# Reading a minibinder's interface with dihydrofolate reductase

The starting design is a 64-residue minibinder with three helices, modelled against dihydrofolate reductase from Porphyromonas. All structures and binding effects described here come from computation, not experiment.

Target: MLKSIIVATDEHGAIGRNNTLMWHLRDDLKRFKELTTGHTIVMGRNTFNSLPNGPLPNRVNVVISSTIKEKEGIICFDTFEKASHYIEAQGEDELFIIGGGKLYGSTLDEADKLYLTVVHHSFPDADTFFPDWDPRNWDVLKIKHCQANEQNEYDSTFYELRRKKI

Starting design: MKKYNKKYAEKILELILMELKFNGKEGDEEELRKMLKAYGLSEEEREVFIKLFRKYYAEKKNYR

Backbone model:
Amino acid sequence: MLKSIIVATDEHGAIGRNNTLMWHLRDDLKRFKELTTGHTIVMGRNTFNSLPNGPLPNRVNVVISSTIKEKEGIICFDTFEKASHYIEAQGEDELFIIGGGKLYGSTLDEADKLYLTVVHHSFPDADTFFPDWDPRNWDVLKIKHCQANEQNEYDSTFYELRRKKI
Amino acid sequence: MKKYNKKYAEKILELILMELKFNGKEGDEEELRKMLKAYGLSEEEREVFIKLFRKYYAEKKNYR
């Protein structure tokens, strides 16, 4: 089973402020939906609580938290390790870690793939950041540039990356 | 305000270098300058990255 991270950052690694995004990028949201639909998404409590309509449809929603009790539409585990073992036993071929910063930090070292969008802007008031990582340990599988327009506030570049085997 | 991490800006440069290679424009300084401008980096950051780029490709020519 592949363990994949999907994330959008600014030019300095910022991923959020007050549990919200600092940008609106319709095409990035559409790509997120296309990549994750039919798969298992894994998130922390704060990311789950930020979802305006609760669990995302057409995806298995897994929340990592020691404090959230059983709730309709989600599956809860107190560790990523327990969640990962359960998800693999269900026959999933690729799980998607969707945030937030604490979960990215604890899972990055075991991630096989990184779906990264770099927003071409700097947000100095951000309070949440993607963990330290070394791009030289990753191979590029795909790159797509997206120009700003009426539905996408900023230029951005999408990278599909795979961790080098050695 | 959170401090900007200059070390993270260097990670963005590594991604840009990987992109140049992926698109068959490895070593193309003119294309690098266009990409750095599009990334919204400061003028100081861009000049640092251009110097690193020149050093990197000077070293690579010696190892071909």

The binder's first helix lies across the target's Trp133, Pro135 and a strand surface that includes Val140, Ile143, His145 and Tyr159. Its second helix reaches target His120, and its N-terminal end lies by the loop bearing target Glu11 and His12.

Each variant is built on and compared with the working design, the best so far.

## The edges and the first helix

What follows from Gly40→Asp and Leu41→Val, in the loop after the binder's second helix?

Prediction: The pair is harmless but brings no gain, and is not kept. Both original residues only graze target Glu11. The variant cannot be placed reliably on the target, so its contacts offer no explanation.

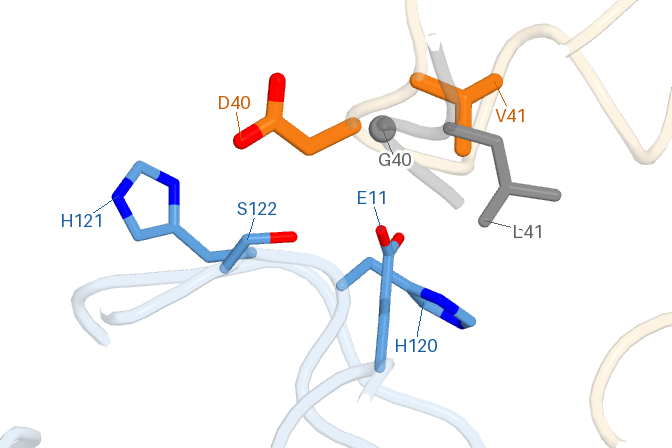
Gly40→Asp and Leu41→Val near target Glu11 and His120, with old side chains gray, new ones orange and target residues blue. The close-ups each come from a single predicted structure, whose polar contacts are dashed; the description keeps to bonds found in a majority of the models.

What about Lys2→Arg near the N-terminus, with Leu15→Phe in the first helix?

Prediction: A loss, so the starting design stays. Lys2 has no stable contact, whereas Leu15 rests against target Trp133 and Tyr159. A rigid aromatic ring may fit poorly there, though the variant's pose is uncertain and neither replacement is tested alone.

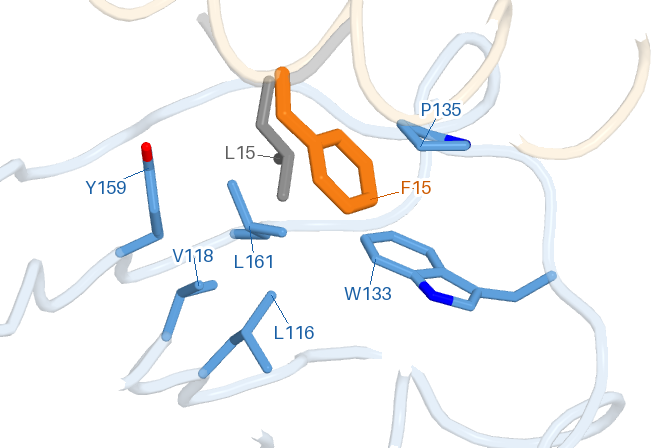
Leu15→Phe, overlaid on the earlier pose, near target Trp133, Pro135 and Tyr159.

How do Tyr8→Glu and Glu14→His in the first helix fare alongside Ala38→Leu in the second?

Prediction: A gain, and this becomes the working design. Tyr8 lay along target Glu11, His12 and Gly13; Glu8 concentrates on His12, where its carboxylate forms a hydrogen bond. His14 keeps the contacts with target Pro135 and Arg136, and the longer Leu38 packs against target His120, which alanine scarcely reached. Binder Tyr4 gains a hydrogen bond to target Glu11, while binder Lys11 loses one to the Trp133 backbone. Any of the replacements could be responsible.

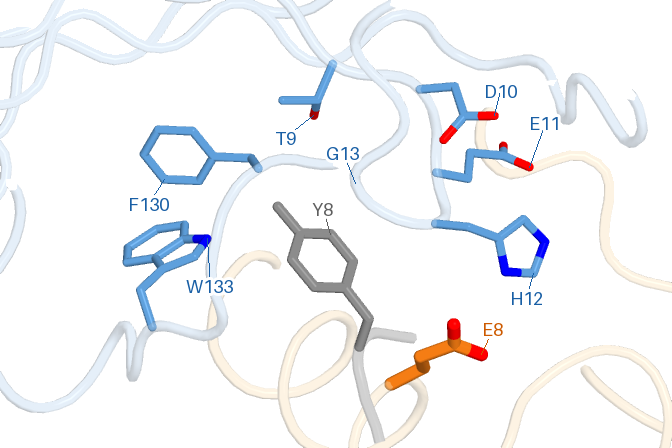
Tyr8→Glu beside target Glu11, His12 and Gly13.

What happens with Tyr4→Glu in the N-terminal loop and Leu38→Lys in the second helix?

Prediction: These are harmful and are dropped. Tyr4 had touched target Glu11 and His12, and Leu38 target His120. A glutamate might be repelled by Glu11, and lysine puts charge where a hydrophobic side chain sat, but no reliable pose confirms either idea.

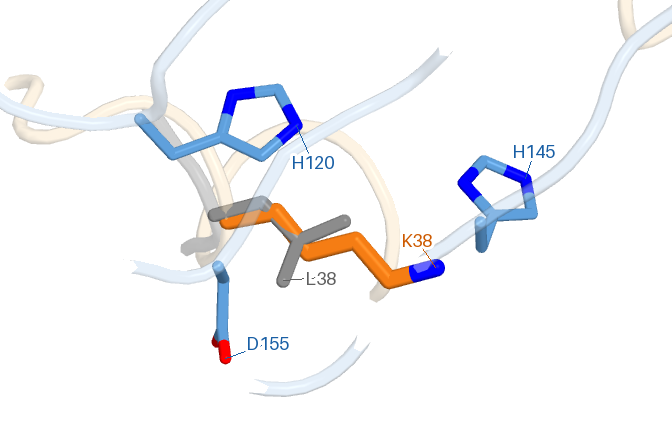
Leu38→Lys near target His120, His145 and Asp155.

## The strand surface and its neighbors

Where do Glu19→Met and Phe22→Val, late in the first helix, leave the design?

Prediction: With a large loss, so neither is kept. Glu19 had hydrogen-bonded to target His145, and Phe22 covered target Val140, Leu141 and Ile143. Methionine lacks the carboxylate and valine has far less reach. Both may matter, although the new binding position is unresolved.

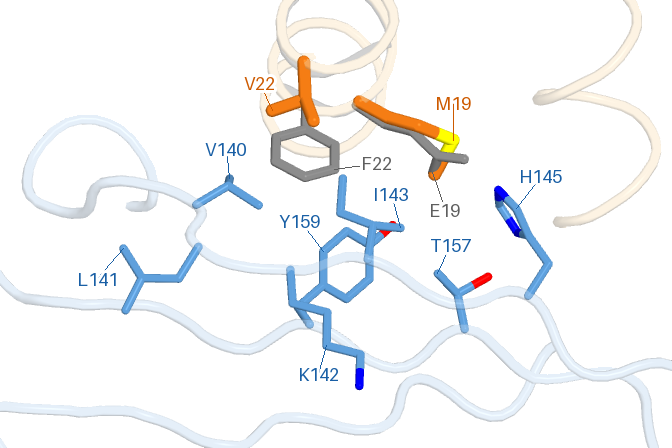
Glu19→Met and Phe22→Val by target Val140, Ile143 and His145.

And Glu19→Asp, paired with Tyr39→Trp in the second helix?

Prediction: The pair is helpful and joins the working design. Though shorter, Asp19 still hydrogen-bonds to target His145 and touches Ile143. Trp39 retains tyrosine's contacts with target Glu11 and His120 and extends to Val118, plausibly burying more hydrophobic surface. Binder Met35 now meets target His145, and binder Leu38 meets Asp155.

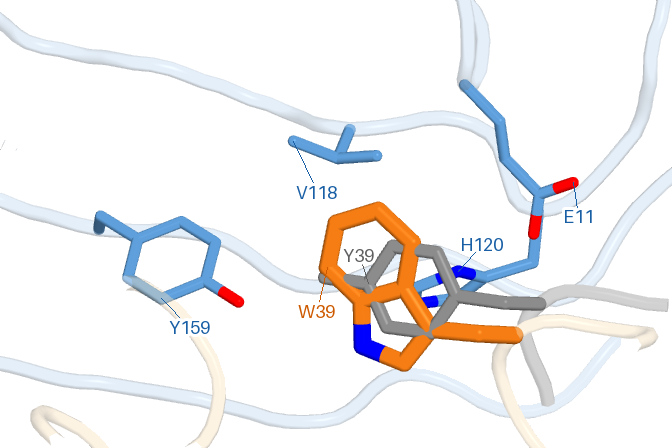
Tyr39→Trp among target Glu11, Val118, His120 and Tyr159.

What comes of Met18→Ala and Asp19→Tyr in the first helix, plus Leu38→Ala in the second?

Prediction: A large loss; the working design stands. Met18 had covered target Pro135, Val140 and Leu161, Asp19 bonded to His145, and Leu38 lay against His120, His145 and Asp155. Alanines offer little packing, and tyrosine swaps a small acid for a bulky ring. With no dependable pose, the causes cannot be separated.

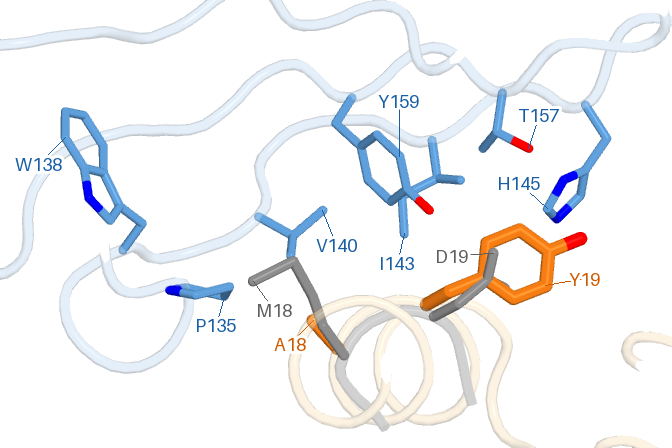
Met18→Ala and Asp19→Tyr, overlaid on the earlier pose, near target Pro135, Val140, Ile143 and His145.

How does the design respond to Phe22→Leu in the first helix and Met35→Ile in the second?

Prediction: This combination is harmful and is set aside. Leu22 still reaches target Lys142 and Ile143 but lets go of Val140 and Leu141, and Ile35 loses target His145. Binder Met18 picks up target Trp138, yet binder Leu38 parts from His120 and Asp155, and Trp39 from Glu11. Thinner packing on both helices is a likely cause.

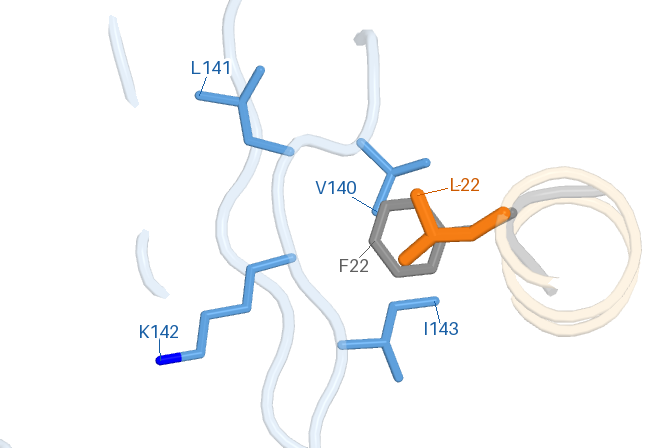
Phe22→Leu over target Val140, Leu141, Lys142 and Ile143.

What do Lys11→Arg and Phe22→Tyr, both in the first helix, bring?

Prediction: A gain, and both are carried forward. Arg11 stays against target Trp133 and Pro135, trading lysine's salt bridge with Asp132 for a hydrogen bond to the backbone of target Glu11. Tyr22 keeps an aromatic ring over target Val140, Lys142 and Ile143, though it leaves Leu141. These exchanges do not clearly explain the gain.

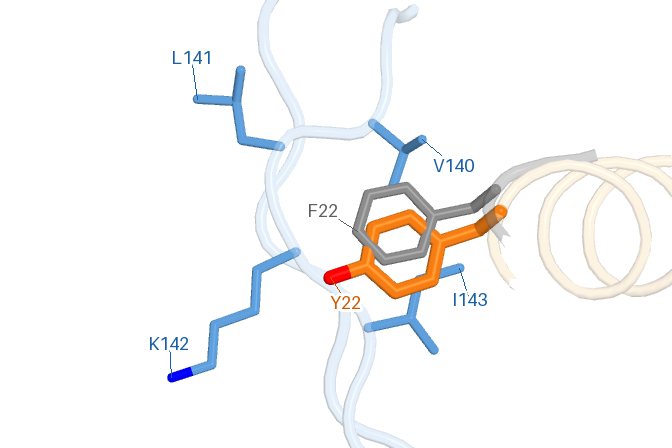
Phe22→Tyr alongside target Val140, Lys142 and Ile143.

What is the effect of Leu15→Glu in the first helix with Gly40→Ile in the loop after the second?

Prediction: The pair is very harmful and is discarded. Gly40 only brushed target Glu11, but Leu15 nestled among target Trp133, Pro135 and Tyr159. Burying a charge in that hydrophobic patch would be costly. This remains an inference, since the variant has no trustworthy pose and isoleucine could also strain the loop.

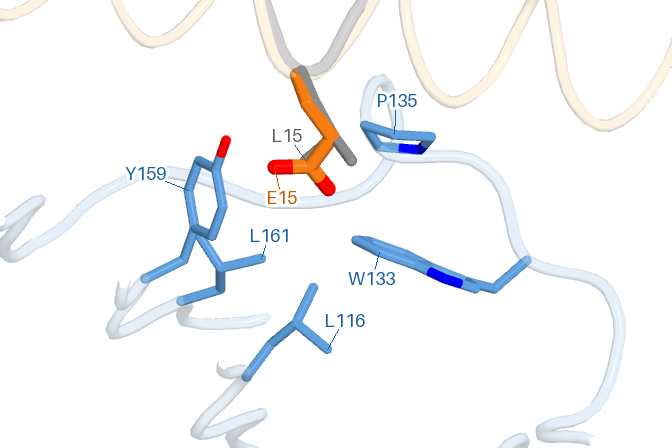
Leu15→Glu, overlaid on the earlier pose, among target Trp133, Pro135 and Tyr159.

## The rim and outlying positions

How do Lys2→Met near the N-terminus and Met35→Leu in the second helix turn out?

Prediction: They are helpful, giving a new working design. Position 2 has no lasting contact before or after, and Leu35 only skims target His145, where methionine had packed. Binder Lys3 gains a salt bridge with target Glu11 as Arg11 loses its backbone hydrogen bond there. The benefit may be indirect, as the replaced residues' own contacts do not account for it.

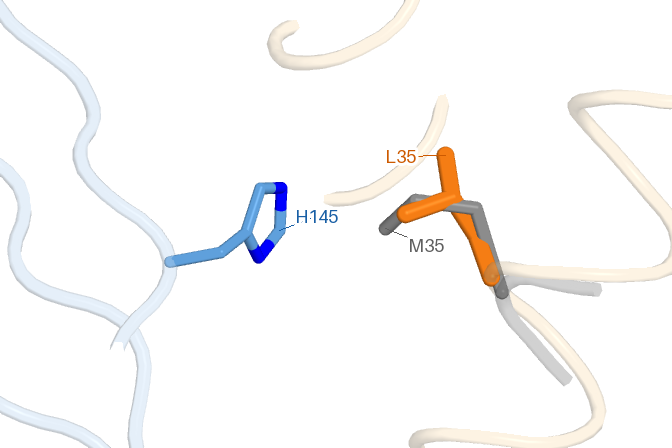
Met35→Leu near target His145.

What of Leu17→Ile in the first helix and Lys55→Glu in the third?

Prediction: No real change, so they are not adopted. Neither position engages the target in either form. Binder Arg11 regains its hydrogen bond to the target's Glu11 backbone and Leu38 touches His145, while Lys3 loses its salt bridge.

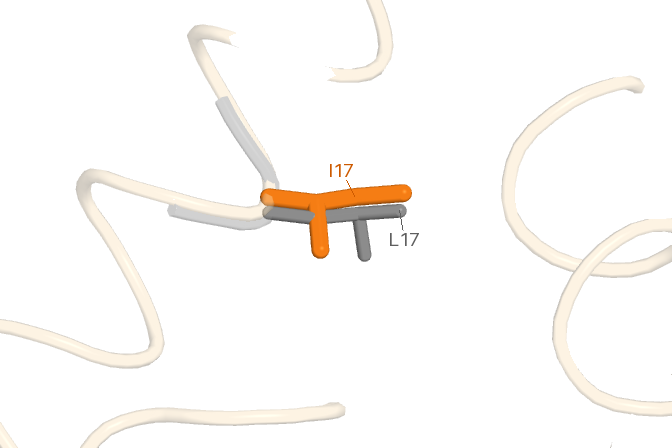
Leu17→Ile, with no target residue near enough to show.

What follows from Met1→Ser at the N-terminus and Leu52→Gly in the third helix?

Prediction: Both together are harmless, and the working design stays. Met1 touched the target in the starting design, but by now neither position does so consistently, with old or new side chains. Glycine generally destabilizes helices, though no cost shows here.

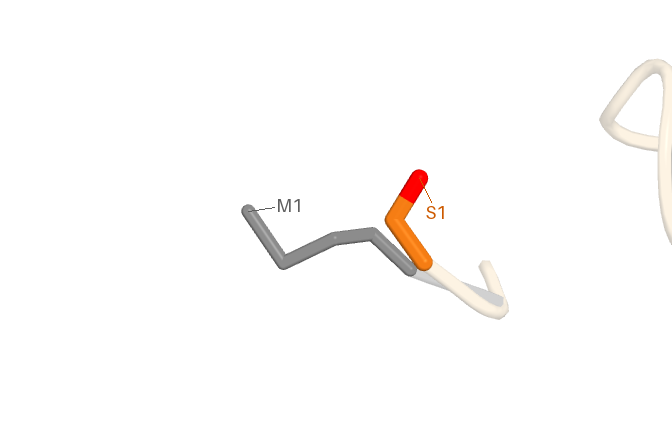
Met1→Ser, with no target residue in drawing range.

How about Asn23→Phe in the first helix and Lys60→Glu in the third?

Prediction: The pair is neutral and is left behind. Unlike asparagine, Phe23 packs against target Ile143 and His145, while position 60 stays out of contact. Extra contact evidently need not improve a design.

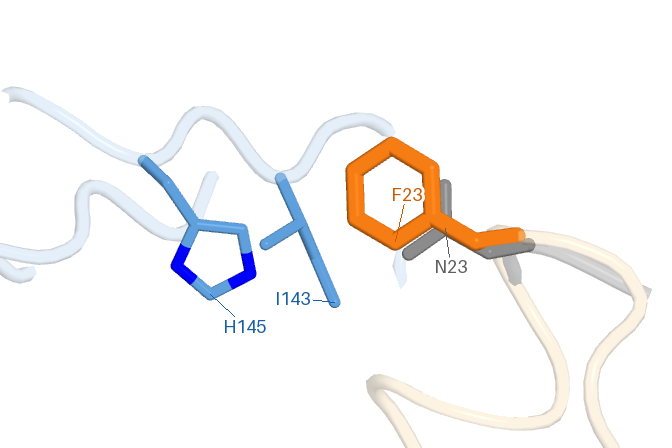
Asn23→Phe next to target Ile143 and His145.

## The patch around target Val118 and His120

What results from His14→Tyr in the first helix and Trp39→Tyr in the second?

Prediction: A loss, and neither is retained. Tyr14 meets target Pro135 and Arg136 just as histidine did. Tyr39 keeps target His120 and adds a hydrogen bond to Tyr159 but gives up Val118, suggesting that this bond does not make up for tryptophan's broader surface.

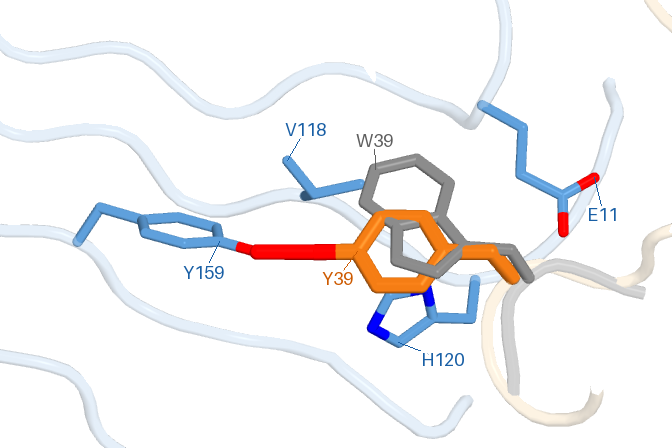
Trp39→Tyr near target Val118, His120 and Tyr159.

What happens with Tyr4→Arg in the N-terminal loop and Trp39→Ile?

Prediction: A large loss, leaving the working design in place. Arg4 keeps target His12 but not Glu11, and Ile39 keeps His120 but not Val118. Binder Lys3 loses its salt bridge, and Leu38 shifts from target His120 to His145. Removing both aromatic rings probably loosens both sites.

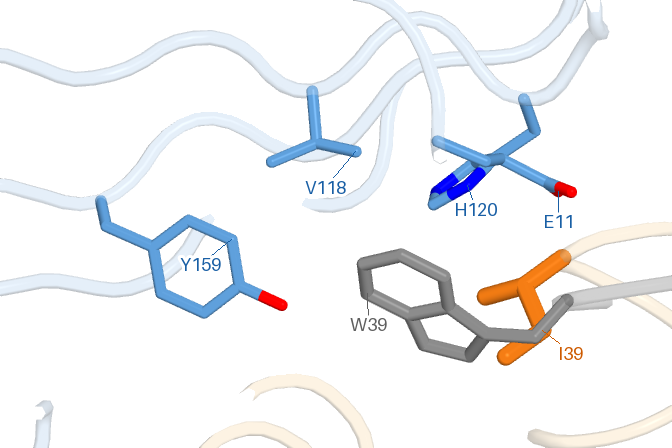
Trp39→Ile by target Val118 and His120.

And Tyr4→His with Trp39→Phe, at those same positions?

Prediction: These are harmful, though less so, and are not kept. His4 holds only target His12, and Phe39 only His120. The backbone of binder Leu38 gains a hydrogen bond to His120, but the Lys3 salt bridge disappears. Retaining rings may soften the loss, yet phenylalanine also misses Val118.

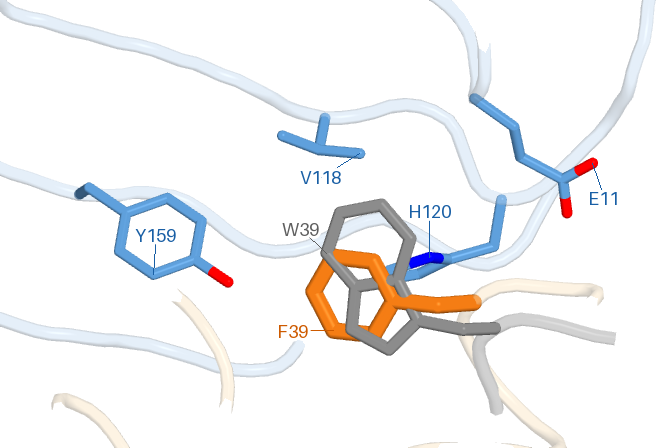
Trp39→Phe beside target Val118 and His120.

## What this target wants

The best design overall carries Lys2→Met, Tyr8→Glu, Lys11→Arg, Glu14→His, Glu19→Asp, Phe22→Tyr, Met35→Leu, Ala38→Leu and Tyr39→Trp. It shows a large predicted gain over the start, with a confidently modelled interface.

Final design: MMKYNKKEAERILHLILMDLKYNGKEGDEEELRKLLKLWGLSEEEREVFIKLFRKYYAEKKNYR

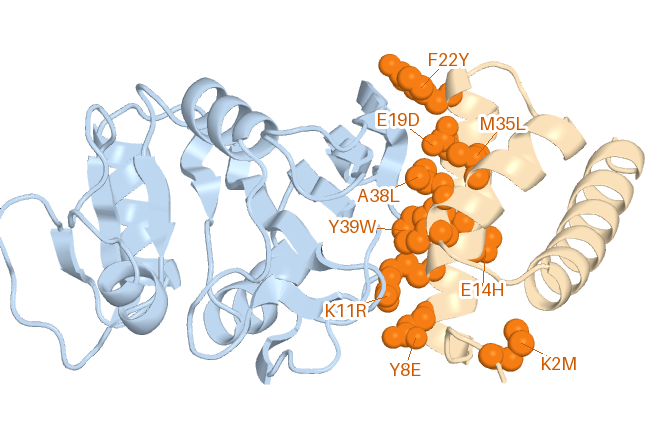
The final complex, with the target pale blue, the binder pale orange and side chains that differ from the start as orange spheres.

The predictions favor a hydrophobic center on the binder's first helix: Leu15 against target Trp133, Pro135 and Tyr159, Met18 against Pro135, Val140 and Leu161, and an aromatic ring at position 22 over Val140, Lys142 and Ile143. Binder Arg11 and His14 flank target Pro135. On the second helix, they favor Leu38 against target His120 and a tryptophan at position 39, the only residue tried there that reaches Val118.

Around this center, the favored design sets binder Asp19 against target His145 and Glu8 against His12 for hydrogen bonds. Binder Lys3 and Lys7 form salt bridges with target Glu11 and Asp132 respectively, and Tyr4 lies along Glu11 and His12.

Because replacements always came in groups, the warnings are provisional. The predictions argue against charge or an aromatic ring at position 15, lysine at 38, smaller side chains at 18, 22 and 39, and giving up the acid at 19 or the tyrosine at 4.